Target, a bacterial DUF3795 domain-containing protein: MEFKYDAYCGLYCGACGVLIANERDKLEELAKAWKVEPEKLECHGCKSETSSSFCVSCNIRSCAESKDIDFCFQCEQFPCTRLVEFKNDKYTHHSIILRNLAFIRDKGVGEWLEEQRIRWSCPSCGERFSWYDEICKKCGRKLHNCVNDLKTVQHFEKTEGEPQ

Starting nanobody, numbered sequentially along the chain: EVQLLESGGGLVQPGGSLRLSCAASGRVTRINYGAWFRQAPGKERELVSEIKNDGSTKYADSVKGRFTISRDNSKNTLYLQMNSLKPEDTAVYYCNAAVVSYGYELDYWGQGTLVTVSS

The predicted pose of the binder on its target:
Amino acid sequence: MEFKYDAYCGLYCGACGVLIANERDKLEELAKAWKVEPEKLECHGCKSETSSSFCVSCNIRSCAESKDIDFCFQCEQFPCTRLVEFKNDKYTHHSIILRNLAFIRDKGVGEWLEEQRIRWSCPSCGERFSWYDEICKKCGRKLHNCVNDLKTVQHFEKTEGEPQ
Amino acid sequence: EVQLLESGGGLVQPGGSLRLSCAASGRVTRINYGAWFRQAPGKERELVSEIKNDGSTKYADSVKGRFTISRDNSKNTLYLQMNSLKPEDTAVYYCNAAVVSYGYELDYWGQGTLVTVSS
Repeated sequence: MEFKYDAYCGLYCGACGVLIANERDKLEELAKAWKVEPEKLECHGCKSETSSSFCVSCNIRSCAESKDIDFCFQCEQFPCTRLVEFKNDKYTHHSIILRNLAFIRDKGVGEWLEEQRIRWSCPSCGERFSWYDEICKKCGRKLHNCVNDLKTVQHFEKTEGEPQ
Repeated sequence: EVQLLESGGGLVQPGGSLRLSCAASGRVTRINYGAWFRQAPGKERELVSEIKNDGSTKYADSVKGRFTISRDNSKNTLYLQMNSLKPEDTAVYYCNAAVVSYGYELDYWGQGTLVTVSS
């Protein structure tokens, strides 16, 4: 079963710490740290046949699947209340999804996936990192993570009028 | 494993003050989102205050101007400063936080601390 990194909502699953743990055979370590069964952390991506217990009941995923669309920007209601609430919820890595969806719409998913692969690789050594990593675990370089992205998104929306 | 441990509750007279603390223990990198909820007997749990990743805050109308939420990531602790306490503030107060541990962000709840405001 291959890993899939694009999501209906515009998240890049390749930067998800749970998915990275799956790829690196680190599920047992993570499960122990979180006191959950390792099976609940099995994940090959939002669009794969295997997704974690955090994603299996996602109402954005089920909505997109019911409409047989690949991305939320293809829906006539885009951007819907559900998607905007998700973008603005407590989890920082959701904040960029509308910009990601715009990129995918304008440039295609293939170009976006390559851009995201580079974006979530350490610029000094190429080591892959996840949404909340602050320091590259391989070379120690300070990373530009999703918390840094949040500040950029908020500034842009306040000064440039980017659609919500 | 990450645990949230509340402290600072107790009995206080109307007009008094208390400071609640919520310490995140275990391997904690940072607290990104924090919130305090409360539940009075016979009522639903309600949001009292939250502090988001960017530092912005929100307060229930009933506590605005009296309560202040803060976060100290050097101590991995959330605080709720409660001033000008009223009998209506009597409740069990619960800490809620999105905590980064092992490079992942997960949602945690404390077990609660009782605040009683009475003469």

All structures and binding effects here came from computation, not measurement.

## Round 1

Asp54Trp/Tyr102Met yielded a binder predicted to grip the target far more firmly than the starting design, which had no reliable docked position. In CDR2, Trp54 lay against the target's Asn88, Leu150 and His155, while Met102 in CDR3 met target Ala33. A broad indole ring can bury much more nonpolar surface than aspartate, and methionine bends to fit its surroundings. Either may have helped. The pair became the reference, the best design so far.

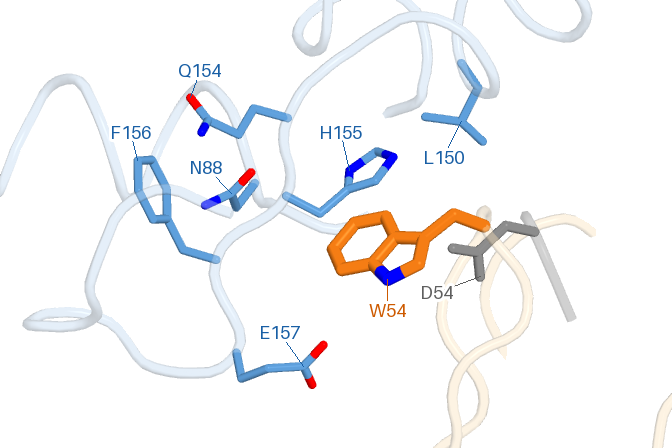
Asp54Trp near target Asn88, Leu150 and His155, with the old side chain gray, the new one orange and target residues blue. Dashes in these pictures mark polar contacts in a single prediction; a bond that most other predictions lack is treated as absent in the text.

## Round 2

According to the structural model, Arg30Lys/Tyr33Arg/Met102Val sharply decreased binding, and the set was dropped. In the reference, CDR1 residues Arg30 and Tyr33 had touched target Val147 and Lys90 respectively, and Met102 had reached target Ala33. The variant could not be placed with confidence. Arginine beside the positive Lys90 was a plausible liability, as was valine's shorter reach.

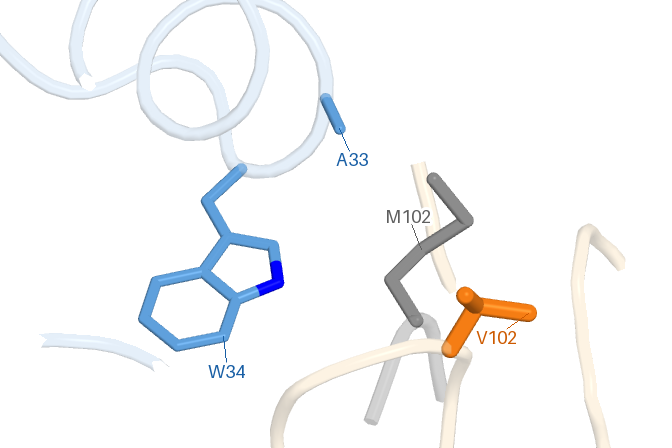
Met102Val near target Ala33 and Trp34, with the variant laid onto the earlier design's pose.

## Round 3

Within the binder, Arg30Phe/Trp54Ser/Val100Ala decreased predicted affinity, so the reference stood. Phe30 kept the contact with target Val147 and added Tyr132 and Glu134, and CDR3's Ala100 still touched target Tyr132. Ser54, however, met only target Gln154, giving up the patch that tryptophan had covered. That loss probably outweighed the new CDR1 contacts.

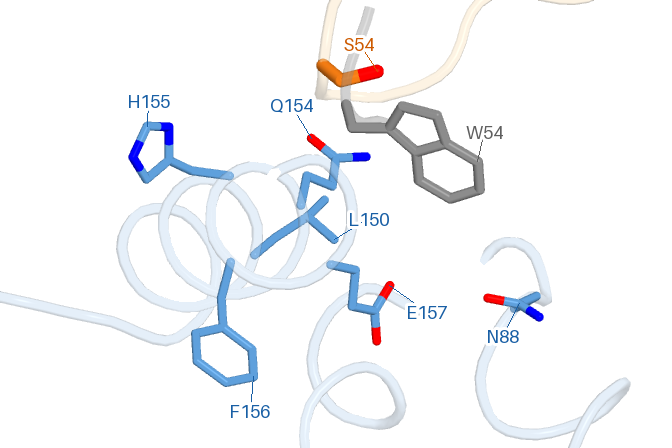
Trp54Ser among target Asn88, Leu150, Gln154 and His155.

## Round 4

Our calculations indicated that Val100Ile/Asp107Gln strongly disfavored complex formation, and neither swap was kept. Val100 had rested on target Tyr132, and Asp107, also in CDR3, had formed a salt bridge with target Lys90. Glutamine removed that charge pairing and isoleucine added bulk, but with no dependable model of the complex, the cause stayed open.

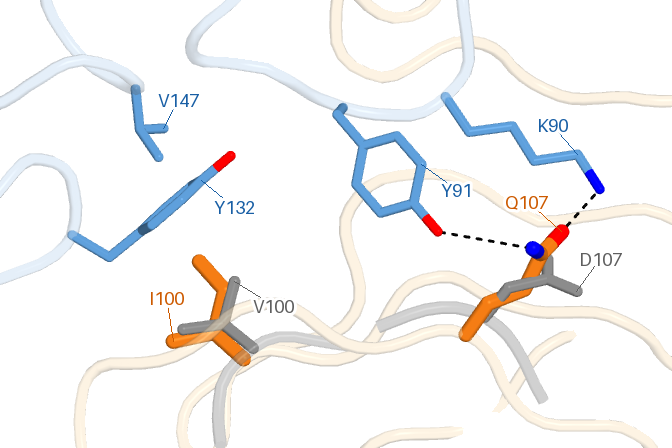
Asp107Gln and Val100Ile with target Lys90, Tyr91, Tyr132 and Val147.

## Round 5

Checked in silico, Tyr33Phe/Val100Tyr/Asp107Ser looked like a major downgrade and was set aside. No convincing binding arrangement emerged. The swaps altered both Tyr33 and Asp107 beside target Lys90, removing a hydroxyl and a negative charge. They also put a large ring where valine had met target Tyr132, which may have crowded that spot.

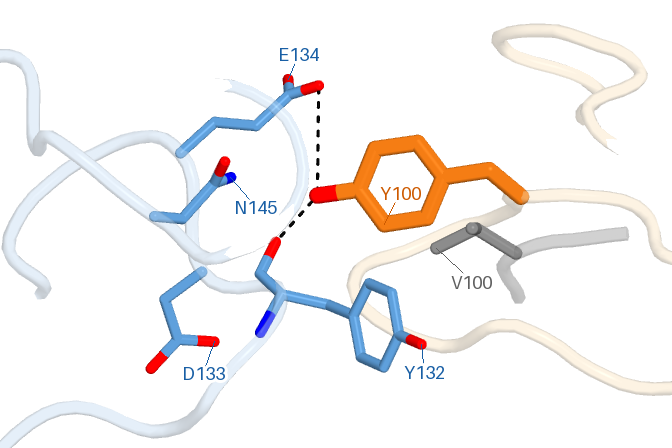
Val100Tyr near target Tyr132, Asp133, Glu134 and Asn145.

## Round 6

Asn53His/Trp54Leu gave a binder expected to hold the target far less firmly than the reference, which was retained. Asn53 in CDR2 had hydrogen-bonded to the target's Thr92 and Lys90 backbone while touching Leu150. Histidine may have been unable to reproduce the small amide's geometry, and leucine offered less surface than Trp54. The variant's placement was too uncertain to tell.

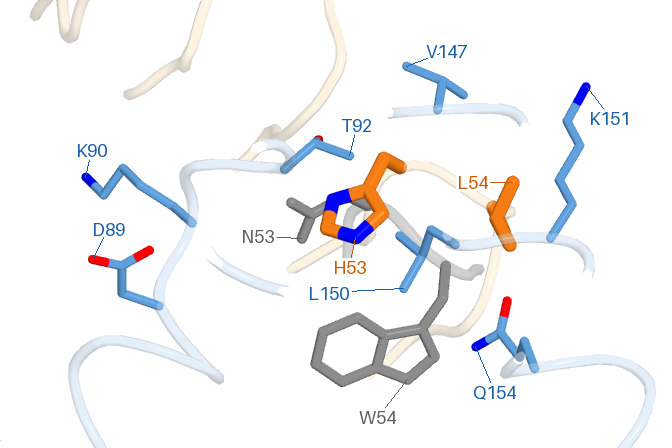
Asn53His and Trp54Leu near target Lys90, Thr92 and Leu150.

## Round 7

According to the structural model, Arg30Gly/Tyr104Gly/Asp107Ile increased binding, making this the new reference. Gly30 had no lasting target contact, and CDR3's Gly104 only grazed target Trp34 and Tyr132, where tyrosine had leaned on Trp34 and Trp131. Ile107 traded the salt bridge for packing against target Lys90 and Tyr91, so a negative charge at 107 was evidently dispensable.

Elsewhere, binder Val2 gained a backbone hydrogen bond with target Ala33, Arg27 paired with target Glu29, and Trp54 reached target Glu157, while binder Ala98 left Lys90. Shedding large side chains may have let the nanobody settle differently.

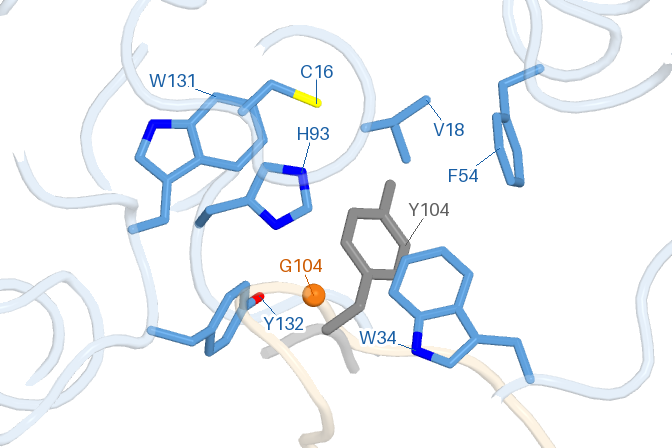
Tyr104Gly near target Trp34, Trp131 and Tyr132.

## Round 8

The binder's predicted affinity fell steeply with Arg27His/Tyr33Glu/Trp54Arg, and the set was discarded. Histidine removed the CDR1 arginine that had paired with target Glu29. Charged side chains also replaced the rings of Tyr33, beside target Lys90, and Trp54, which had covered its patch and hydrogen-bonded to target Glu157. Although the new charges looked complementary, no credible complex resulted, suggesting that they could not substitute for aromatic packing.

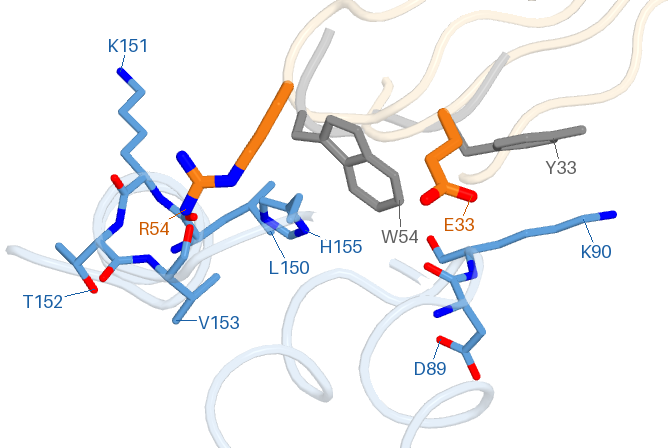
Trp54Arg and Tyr33Glu near target Lys90, Leu150 and His155, with the variant laid onto the earlier design's pose.

## Round 9

Our calculations indicated that Tyr33Phe/Asn53Phe/Lys58Tyr weighed heavily against complex formation, leaving the reference unchanged. The variant found no reliable position. Lys58 in CDR2 had made no persistent target contact, and position 33 lost only its hydroxyl near target Lys90. The likeliest cause was Phe53, whose ring could not make asparagine's hydrogen bonds to target Thr92 and the backbone of Asp89 and Lys90.

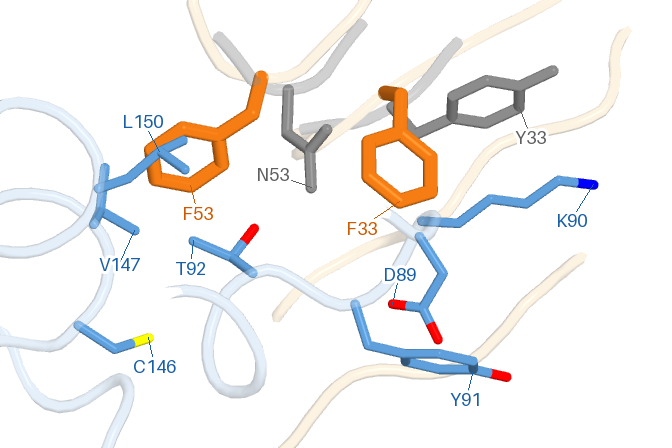
Asn53Phe and Tyr33Phe near target Asp89, Lys90 and Thr92, with the variant laid onto the earlier design's pose.

## Round 10

Checked in silico, Leu106Ile/Tyr108Leu looked like an upgrade, and both CDR3 swaps were carried forward. Ile106 sat against target Trp34 as leucine had, while Leu108 gave up tyrosine's hydrogen bond to the Trp34 backbone and made no regular contact. Binder Ser101 now touched Trp34 and hydrogen-bonded to it through its side chain instead of its backbone, and Trp54 lost its packing with target Glu157. These mixed changes did not clearly explain the gain.

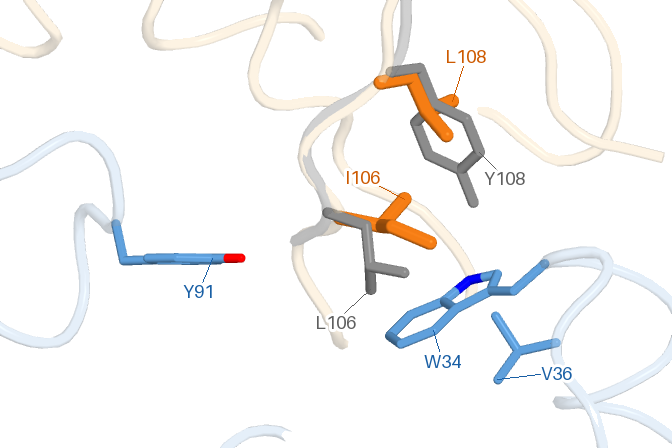
Leu106Ile and Tyr108Leu with target Trp34, Val36 and Tyr91.

## Round 11

Trp54Met/Gly104Ala produced a binder predicted to grip much more weakly than the reference, and it went no further. Met54 kept target Leu150 and picked up Lys151 but lost Asn88 and His155. Ala104 pressed on target Gly17 and Trp34. Binder Asn32 lost its hydrogen bond to target Thr92, and Asn53 its bonds to the target's Asp89 and Lys90 backbone. Either swap may have shifted the binder enough to disturb that polar network.

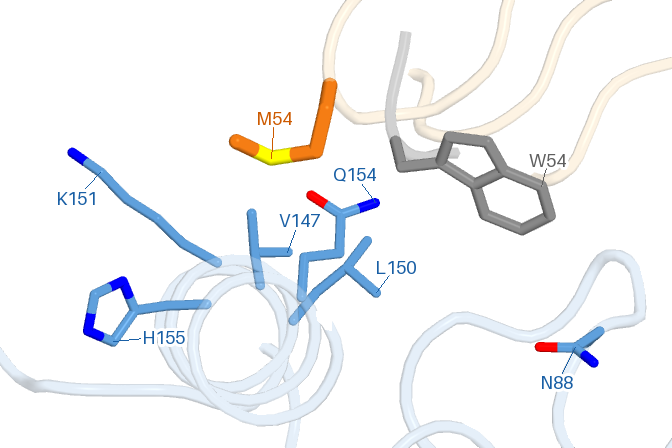
Trp54Met near target Asn88, Leu150, Lys151 and His155.

## Round 12

According to the structural model, Ile106Val/Ile107Gln greatly decreased binding, so both isoleucines stayed. They had lain against target Trp34 and against Lys90 and Tyr91 respectively. A shorter side chain at 106 and a polar amide at 107 plausibly weakened this packing, though the variant's position was too doubtful to confirm it.

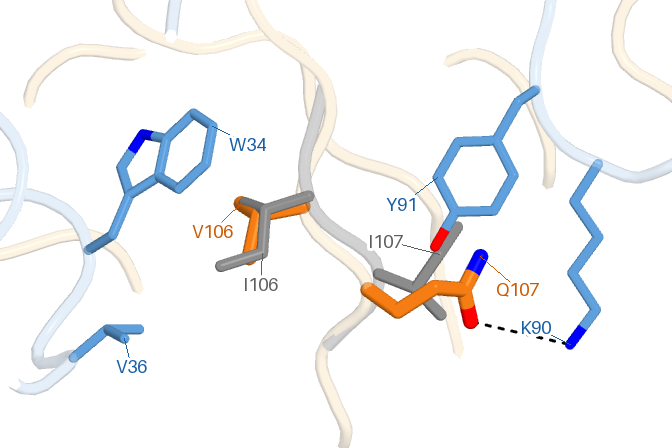
Ile107Gln and Ile106Val with target Trp34, Lys90 and Tyr91.

## Round 13

Within the binder, Asn96Glu/Ser101Val/Ile106Leu raised predicted affinity, and the variant became the reference. At the base of CDR3, Glu96 replaced asparagine's hydrogen bond to target Lys90 with packing and a salt bridge, a natural match for lysine. Val101 gave up serine's hydrogen bond but offered target Trp34 a nonpolar surface, and the restored Leu106 stayed against that ring.

Binder Ser56 and the Met102 backbone gained hydrogen bonds to target Glu157 and Trp34 respectively. These gains apparently outweighed the lost links from binder Val2, Arg27 and Gly103 to target Ala33, Glu29 and Ser130.

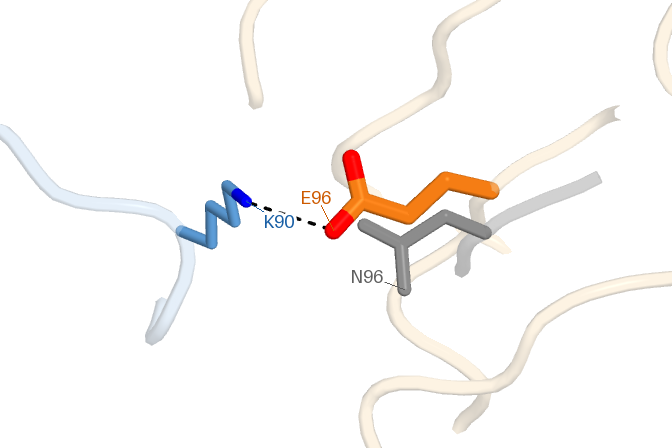
Asn96Glu beside target Lys90.

## Round 14

Our calculations indicated that Glu96Asn/Gly103Ser/Gly104Phe made complex formation far less favorable, and the swaps were not adopted. Asn96 returned to a plain hydrogen bond with target Lys90. Where the glycines had only brushed the target, Ser103 hydrogen-bonded to its Asp133 and Phe104 lay against its Val18 and Trp34. However, the bonds from binder Asn32 to target Thr92 and from Met102 to target Trp34 disappeared. Added bulk may have displaced the loop, compounding the loss of the salt bridge.

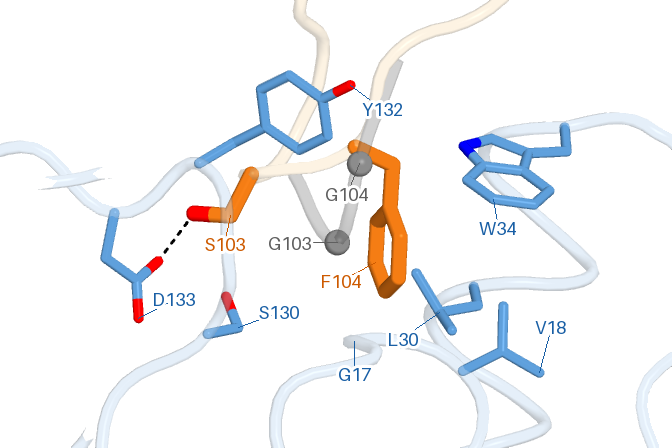
Gly104Phe and Gly103Ser near target Val18, Trp34 and Asp133.

## Round 15

Checked in silico, Glu105Asp/Leu106Gly looked like a substantial downgrade, so the reference held. Asp105 in CDR3 kept its contacts with target Tyr91 and Tyr132 but, one carbon shorter, lost glutamate's hydrogen bonds to the side chain and backbone of target Thr92. Gly106 scarcely reached target Trp34. The hydrogen bonds of binder Asn32 and Met102 also went, as did Glu96's packing on target Lys90, suggesting a wider loosening.

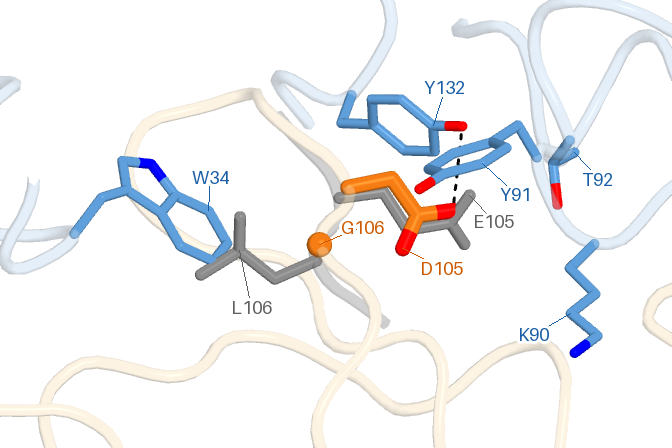
Glu105Asp and Leu106Gly with target Trp34, Tyr91, Thr92 and Tyr132.

## What the predictions favored

The best design came from round 13, with a confidently modelled interface and far stronger predicted binding than the start. It carried Arg30Gly/Asp54Trp/Asn96Glu/Ser101Val/Tyr102Met/Tyr104Gly/Asp107Ile/Tyr108Leu.

Final sequence: EVQLLESGGGLVQPGGSLRLSCAASGRVTGINYGAWFRQAPGKERELVSEIKNWGSTKYADSVKGRFTISRDNSKNTLYLQMNSLKPEDTAVYYCEAAVVVMGGELILWGQGTLVTVSS

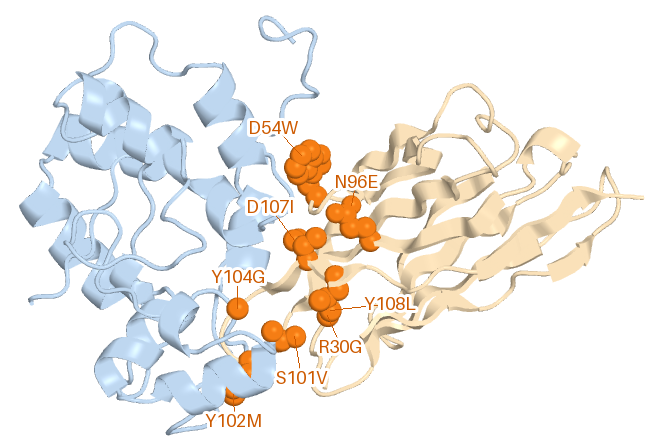
The whole final complex, with the target pale blue, the binder pale orange and side chains that differ from the start as orange spheres.

Because swaps always came in groups, each preference was an inference. Around target Lys90, Tyr91 and Thr92, the predictions favored precise polar contacts backed by packing. Binder Asn32, Asn53 and Glu105 hydrogen-bonded to Thr92, Glu96 paired with Lys90, and Tyr33 and Ile107 supplied the packing. The long Glu105 also reached target Tyr91 and Tyr132, with the small Val100 resting on the latter.

On the target's Asn88, Leu150 and His155 patch, the models preferred the broad ring of Trp54. Around target Trp34, they favored nonpolar side chains: Val101, leucine or isoleucine at 106, and Met102, which extended to target Glu29 and Leu30. Binder Glu1 and Ser56 added polar links to target Lys35 and Glu157.

The changes to avoid, all found in variants predicted to bind more weakly, were replacing Trp54 or Tyr33, putting a ring at 53, enlarging Val100, shortening 105 or 106, and placing a neutral polar residue at 107. Once 103 and 104 were both glycine, the predictions also favored leaving them so, even when larger side chains made new contacts.